# Refining a minibinder against an SMP domain-containing protein

The target is an SMP domain-containing protein from Ajellomycetaceae, or possibly one domain of it.

Target sequence: MSGEIPTTEDIRAAAARGRRFSLDDISDISQAESEITGGGPVRQGPAATAQSFFSKQRKFDEKVEEILAKPPDTITKEDARELQSLEGRALGATPGKQSLSAEVQSIADRNEELAAAGRMHIYSSGDGVYITKEDAAEEQSYEAHMFGGKVPKGSLASQMQSSADKLQNVRRKQGGGY

Starting binder: MSEMERLRKYLKEGDYEDIIELLEEIIKNIKNPDLKKSAIRIYKIVEEAIENEGIPLSFKNIRILKAFVYVYQQERK

Co-folded model of the target and the binder:
């Protein structure tokens, strides 16, 4: 692959599919482009295009981690809008319904619904990791298929469920129940 | 650098190959056979992202990956 030079159109199409560009990719494209031009990469050429997507993809990934570092019930519609903008730039296209920003929007919408209903999610928190009962149930479904029905007590899903249950019991004992 | 700190770094950088290396290290050191079986699914999630030309992990898959590393760290203690 490194012996051929992709067009800017090829690079945009790859980005739109979610292809991540590395510094090695950019270096390979830059070298191949320079060999063809006899000088260096040209403005708005393939190497410049790949570098642009690399930078946009990096900013998107940093925002994703920022959002994941906080409790899911604090995720807002503004977070989702900001992420959608960054994702669109990283893809060079409008994010689809199965995109990361669409998932964050769904969480933000649910948070508003729960707040309006006066309901709260119960989360297990540790090292910036928030485990919900819904997360545990989904993993349990996958594991049940893998293990032929019964999920072992020491499995990931069982430990996720235990973590979520522990937080709920603490809140009830302290009189914070709703 | 802890496994969770390494995972966060690799996620921010989009370095899915490094995540695979991290998971291989974790799986090698898991003593709980039930958790080790769960790790097969977790490893496959990242492996498929790499094989599909680096298509980004979904939000749910990132959450389960973090949950897995967290659970491993708690068991090791």
């Amino acid at each position: 692959m490194s012996g051929e030079i992709p067009t800017t159109e090829d690079i945009r199409a790859a980005a739109a599919r979610g292809r991540r560009f590395s510094l090695d990719d950019i270096s390979d494209i830059s070298q191949a482009e320079s060999e063809i031009t006899g000088g260096g990469p040209v403005r708005q050429g393939p190497a410049a295009t790949a570098q642009s997507f690399f930078s946009k993809q990096r900013k998107f990934d940093e925002k994703v981690e920022e959002i994941l570092a906080k409790p899911p019930d604090t995720i807002t519609k503004e977070d989702a809008r900001e992420l959608q903008s960054l994702e669109g730039r990283a893809l060079g296209a409008t994010p689809g319904k199965q995109s990361l920003s669409a998932e964050v929007q769904s969480i933000a919408d649910r948070n508003e619904e729960l707040a309006a209903a006066g309901r709260m999610h119960i989360y297990s928190s540790g090292d910036g990791v928030y485990i919900t009962k819904e997360d545990a149930a989904e993993e349990q479904s996958y594991e049940a298929h893998m293990f032929g029905g019964k999920v072992p007590k020491g499995s990931l899903a069982s430990q996720m469920q235990s973590s979520a249950d522990k937080l709920q019991n603490v809140r009830r004992k302290q009189g914070g129940g709703y | 650098m802890s496994e969770m700190e390494r995972l966060r770094k690799y996620l921010k950088e989009g370095d899915y190959e490094d995540i695979i290396e991290l998971l291989e290290e974790i799986i090698k050191n898991i003593k709980n056979p039930d958790l080790k079986k769960s790790a097969i699914r977790i490893y496959k999630i990242v492996e498929e992202a790499i094989e599909n030309e680096g298509i980004p992990l979904s939000f749910k898959n990132i959450r389960i990956l973090k949950a897995f590393v967290y659970v491993y760290q708690q068991e090791r203690k």

Every structure and binding effect described here comes from computational prediction, not from measurement.

## 1. R41I

Does predicted binding rise after R41I?

Result: No, it falls, and the starting design remains the running best. In the binder's helix 3, R41 forms a salt bridge with target E139 and lies against Y142 and M146. With isoleucine, the binder cannot be placed reliably, so contacts cannot tell us whether losing arginine or gaining isoleucine is responsible.

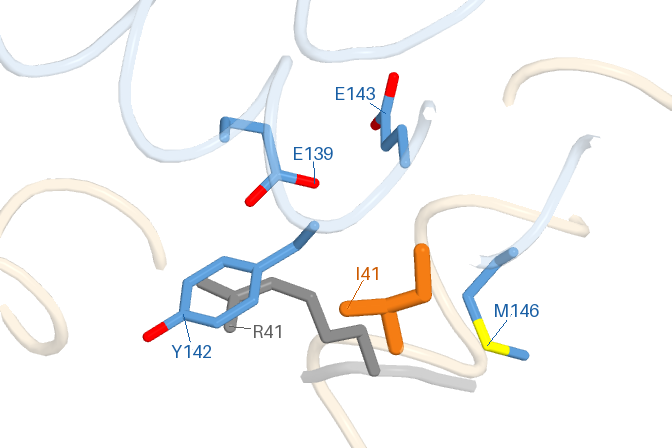
R41I beside target E139, Y142, E143 and M146, with the old side chain gray, the new one orange and target residues blue. In every panel, a dashed line is a polar contact in that particular model; a bond that most other predictions lack is treated as absent in the text.

## 2. I62L, V71I

Do I62L and V71I leave predicted binding intact?

Result: Yes, and they improve it greatly, giving a new running best. Both sit in helix 4. Position 62 still meets target L68, while I71 keeps valine's contacts with target L156 and Q159 and adds I131 and M160. Fuller hydrophobic packing is a plausible explanation, though neither substitution is tested alone.

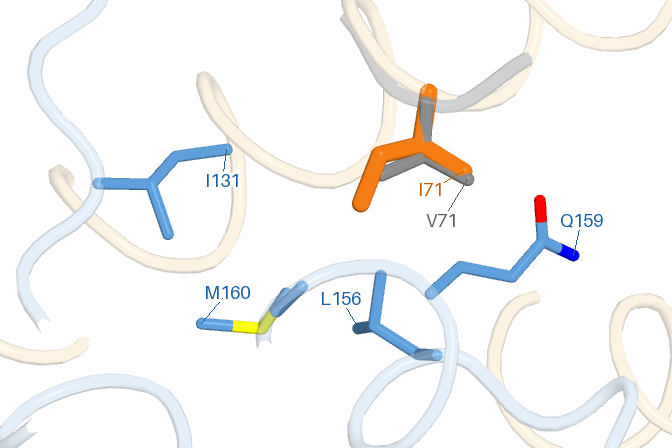
V71I among target I131, L156, Q159 and M160.

## 3. E75D

What happens to predicted affinity when E75D is introduced?

Result: It holds steady, and E75 stays. The shorter acid in helix 4 still hydrogen-bonds to target Q159, suggesting that either length serves.

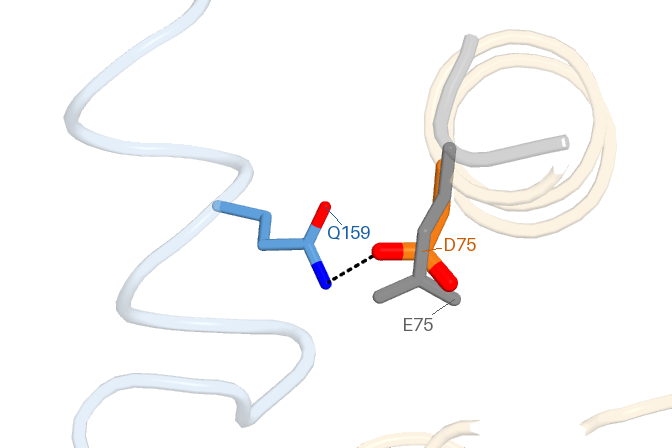
E75D next to target Q159.

## 4. P56S

In predicted binding, is P56S an improvement or a regression over the running best?

Result: An improvement, and it is carried forward. This loop residue only grazes the target, at R20 before and at F60 and L100 after. Its binder neighbour I55, however, gains a backbone hydrogen bond to target R20 and contact with A90. Removing proline's constraint may let the loop settle more closely.

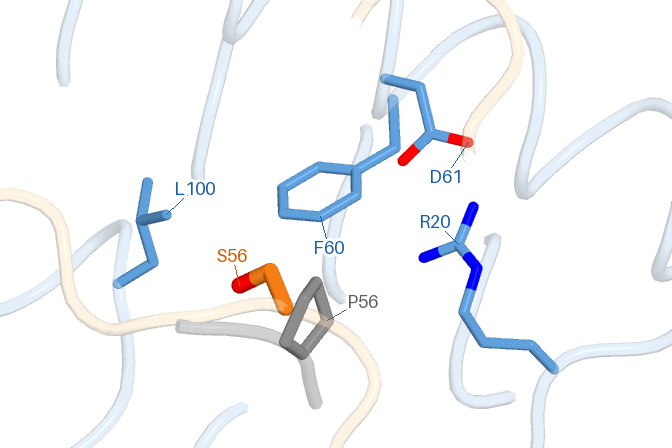
P56S with target R20, F60, D61 and L100.

## 5. D34Y, I55L

Do D34Y and I55L tighten or loosen the modelled complex?

Result: Neither, and the running best stands. In helix 3, position 34 keeps target P152 and trades G154 for S155. In the loop, L55 preserves the backbone hydrogen bonds to target G18 and R20 and still rests against F60 and L91. These look like exchanges of comparable contacts.

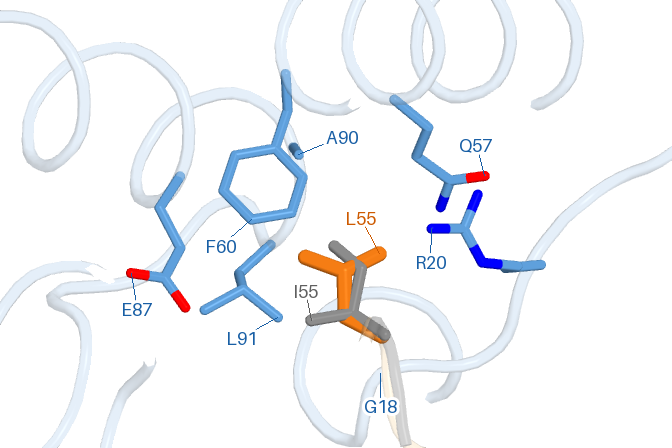
I55L with target G18, R20, Q57, F60, A90 and L91.

## 6. L11K, I55E, S56M, F68K

Would the binder be expected to bind better or worse after L11K, I55E, S56M and F68K?

Result: Far worse, and the variant is dropped. No dependable complex emerges. Previously, binder I55 lay against target F60, A90 and L91, and binder F68 against target L156, while binder L11 and S56 made only glancing contact. Placing charges against nonpolar surfaces is probably costly, but the individual effects cannot be separated.

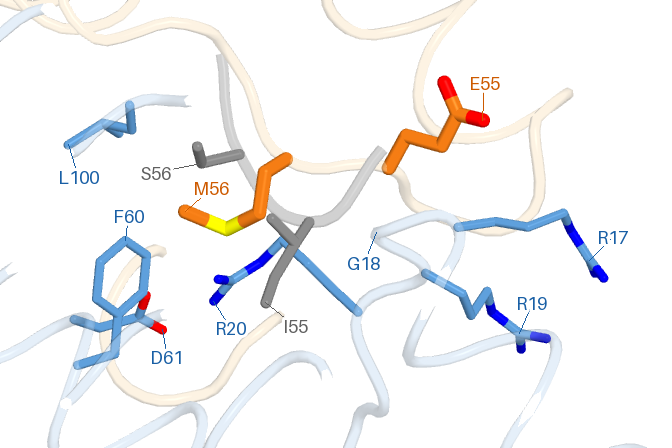
I55E and S56M near target G18, R20, F60 and L100.

## 7. R8N, L11Q, N32G, L62A

Does computed binding rise after R8N, L11Q, N32G and L62A?

Result: No, it falls sharply, so none is kept. In the running best, helix 1's R8 meets target E65 and the D127 backbone, and loop residue N32 hydrogen-bonds to the backbone of target G154. Binder L62 and, faintly, L11 touch target L68. The variant's placement is uncertain, perhaps because smaller or more polar side chains remove several supports at once.

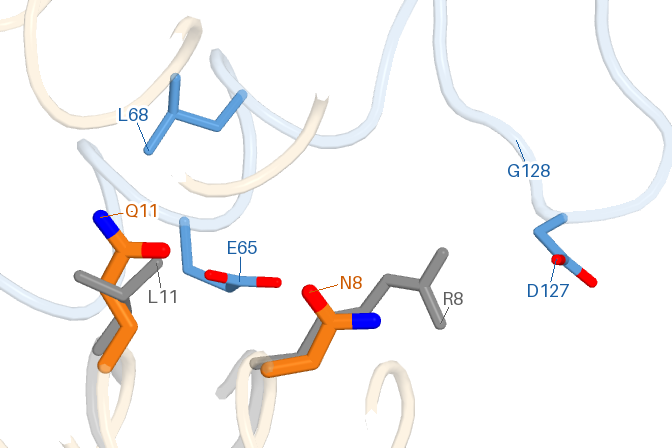
R8N and L11Q near target E65, L68, D127 and G128.

## 8. D34I, I71T

Do D34I and I71T leave predicted binding intact?

Result: No, they impair it and are discarded. Binder I34 touches target P152 and S155, as tyrosine did. Binder T71 retains target Q159 but loses I131, L156 and M160. A small polar residue seems ill suited to that hydrophobic patch, although this pair does not isolate it.

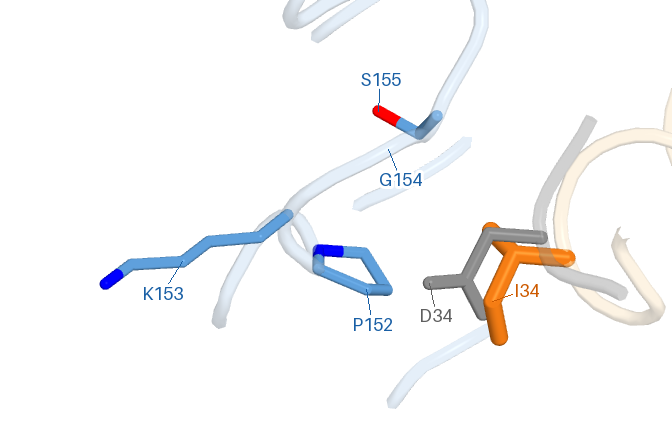
D34I beside target P152, K153, G154 and S155.

## 9. S38A

What happens to computed affinity when S38A enters the binder?

Result: It stays about level, and S38 remains. Alanine in helix 3 keeps the contact with target L156 but cannot hydrogen-bond to E143. That bond apparently contributes little overall, perhaps because water can replace it.

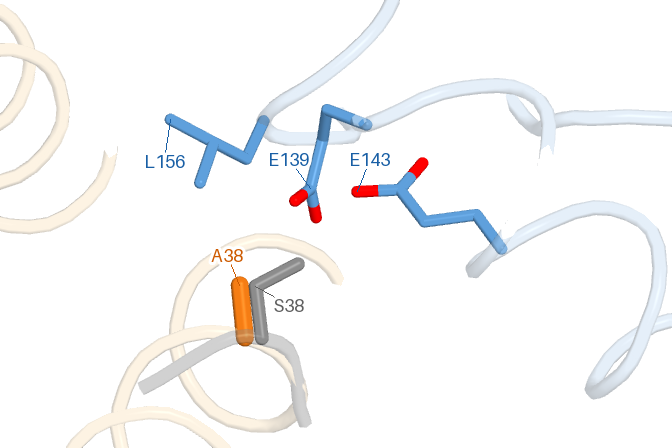
S38A with target E139, E143 and L156.

## 10. D34Y, I55L, K66I, R76Q

Is the variant with D34Y, I55L, K66I and R76Q an improvement or a regression in predicted binding?

Result: An improvement, and it becomes the running best. Binder Y34 and L55 sit much as in variant 5, with the tyrosine now also reaching target F147. In helix 4, I66 gives up lysine's salt bridge to target E65 and hydrogen bond to G128, but stays against nonpolar L68 and V129, which may suit it. Binder position 76 has no lasting target contact either way.

D34Y and I55L were neutral as a pair, so the gain presumably involves K66I, R76Q or their interplay with that pair.

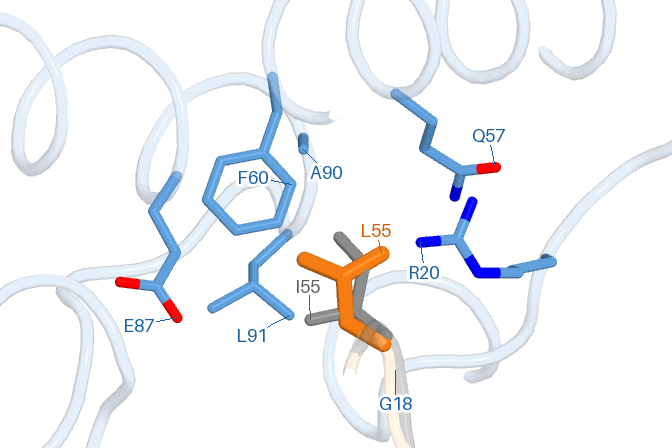
I55L amid target G18, R20, Q57, F60 and L91.

## 11. G14N, S56G, Y70F, I71F

In the model, do G14N, S56G, Y70F and I71F tighten or loosen the complex?

Result: They loosen it greatly and are set aside. Binder loop residues G14 and S56 had only skimmed the target, whereas Y70 covered target V129 and I131, and I71 filled the adjoining patch. A ring at 71 might crowd that patch, or the loops might shift, but there is no trustworthy arrangement in which to check.

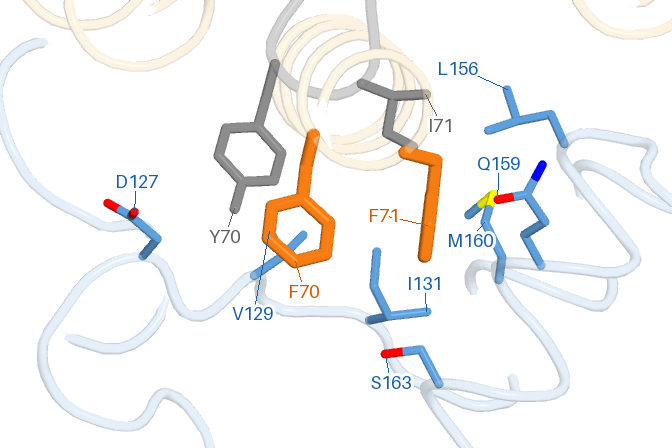
I71F and Y70F near target V129, I131, L156, Q159 and M160.

## 12. M4E

Would predicted binding be better or worse after M4E?

Result: Neither, it should be similar, so M4 stays. Both side chains reach target V129 from helix 1. The position appears tolerant, possibly because glutamate's carbon stem can make the contact while its charge remains in water.

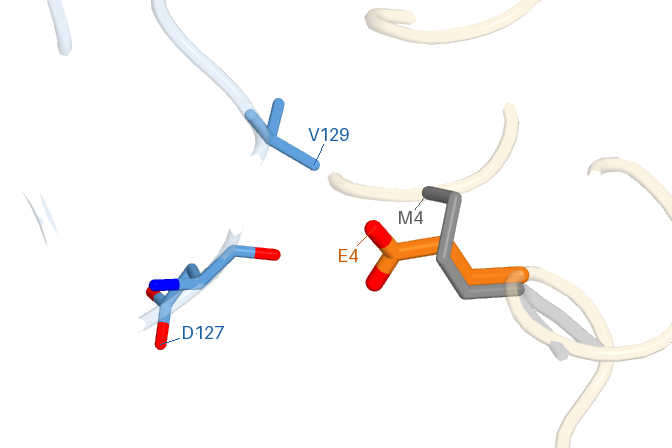
M4E beside target D127 and V129.

## 13. I42F

Does modelled binding rise after I42F?

Result: No, it stays flat, and I42 is retained. Either residue in helix 3 merely brushes target L156, so the added bulk seems to find nothing to fill. Binder S38 loses its hydrogen bonds to target E139 and E143, again without evident cost.

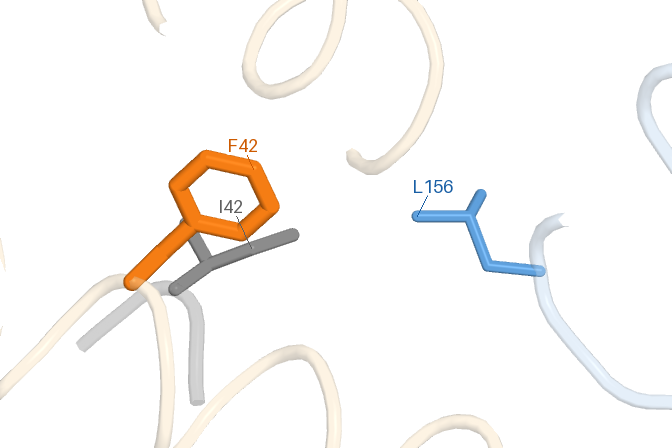
I42F near target L156.

## 14. S38T, K60E

Do S38T and K60E leave computed binding intact?

Result: No, they weaken it, and neither is kept. Binder T38 loses serine's hydrogen bonds to target E139 and E143. In helix 4, E60 gains a hydrogen bond to target Y142 but brings its negative charge close to E138. Repulsion is a reasonable suspect, since serine's bonds have seemed dispensable, though threonine's branching could also matter.

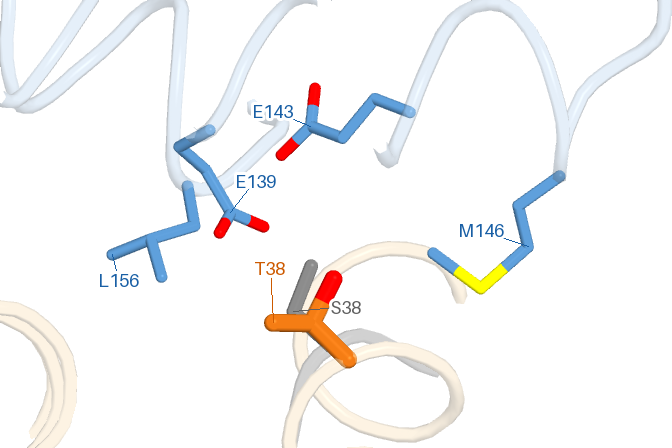
S38T with target E139, E143, M146 and L156.

## 15. R41A

What happens to predicted affinity with R41A?

Result: It holds steady, leaving the running best unchanged. Alanine loses the salt bridge to target E139 but touches Y142 and M146, so the bridge appears optional. The setback with R41I may therefore reflect isoleucine's branched shape in this helix, although that variant was made from an earlier design.

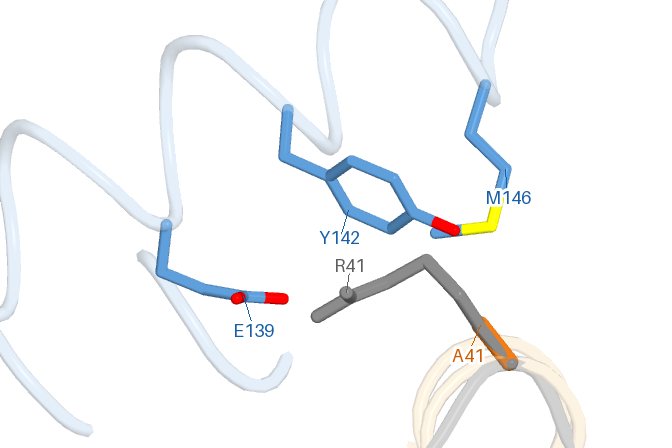
R41A beside target E139, Y142 and M146.

## 16. F59I

For modelled binding, is F59I an improvement or a regression?

Result: A regression, so F59 stays. From helix 4, its ring reaches into a largely hydrophobic pocket of target I67, L68, I75, L100, E103, V104 and I107. Isoleucine no longer reaches I67 or I75, suggesting that this pocket rewards size and shape as well as hydrophobicity.

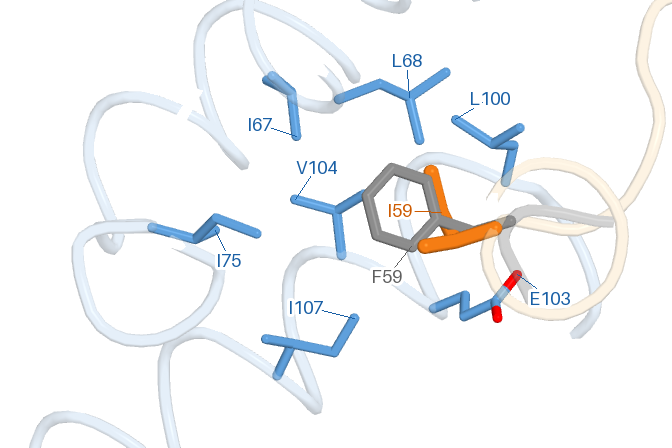
F59I among target I67, L68, I75, L100, E103, V104 and I107.

## 17. L55I, L62I, I64F, F68L

Do L55I, L62I, I64F and F68L tighten or loosen the computed complex?

Result: They loosen it a great deal and are dropped. Binder I55 loses contact with target F60, while I62 still meets target L68. In helix 4, F64 spreads beyond target Y142 to E138, E139 and M160, and the leucine replacing F68 scarcely reaches target L156. Poorer fit at 55 and 68, or crowding at 64, could contribute, but no single cause is established.

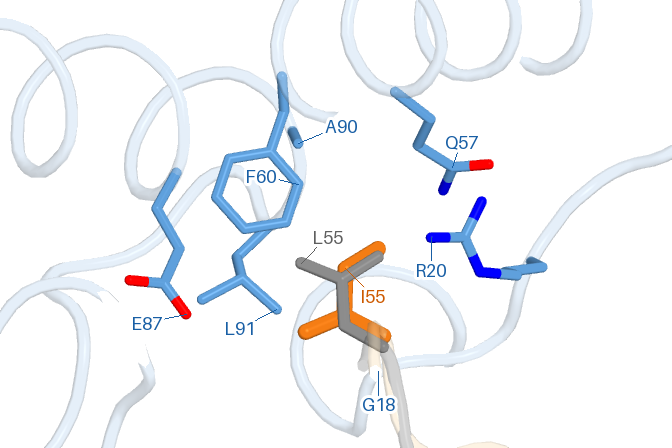
L55I with target G18, R20, Q57, F60 and L91.

## 18. R63H

Would we expect better or worse binding after R63H?

Result: Worse, according to the prediction, so R63 remains. From helix 4, arginine forms a salt bridge with target D135, hydrogen-bonds to the Y130 backbone and leans on P72. Histidine exchanges all of this for contact with target L68, probably because it is shorter and mostly uncharged.

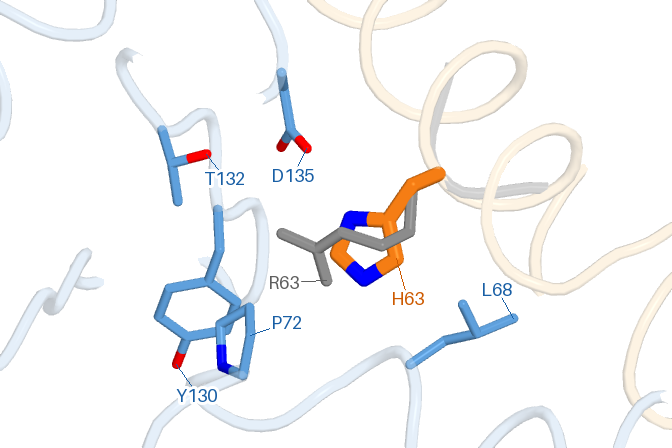
R63H with target L68, P72, Y130, T132 and D135.

## What this target wants from a binder

The overall best is variant 10, which carries D34Y, I55L, P56S, I62L, K66I, V71I and R76Q. It is predicted to bind far better than the starting design, and its interface is modelled with confidence.

Final binder: MSEMERLRKYLKEGDYEDIIELLEEIIKNIKNPYLKKSAIRIYKIVEEAIENEGLSLSFKNLRILIAFVYIYQQEQK

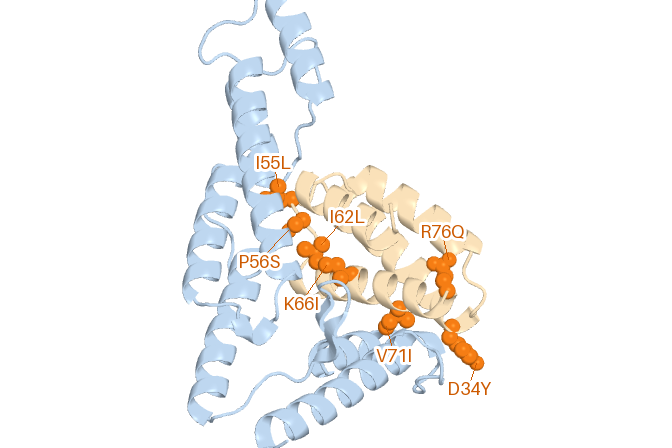
The whole final complex, with the target pale blue, the binder pale orange and side chains that differ from the start as orange spheres.

The predictions favor a largely hydrophobic face on binder helix 4. Single substitutions support a large aromatic at 59, reaching target I67 and I75, and a long positive side chain at 63, reaching target D135. Evidence from combined substitutions points to leucine at 62 and isoleucine at 66 against target L68, phenylalanine at 68 against target L156, and isoleucine at 71 against target I131 and M160.

In the preceding binder loop, they favor serine over proline at 56, with leucine or isoleucine at 55 lying against target F60 and L91 while its backbone bonds to G18 and R20. Binder positions 4, 38, 41, 42 and 75 each tolerate a substitution without predicted gain.

The predictions argue against isoleucine at 41 or 59 and histidine at 63. Less certainly, they discourage charges at 55 or 68, a small polar residue or bulky ring at 71, and an acid at 60 beside target E138.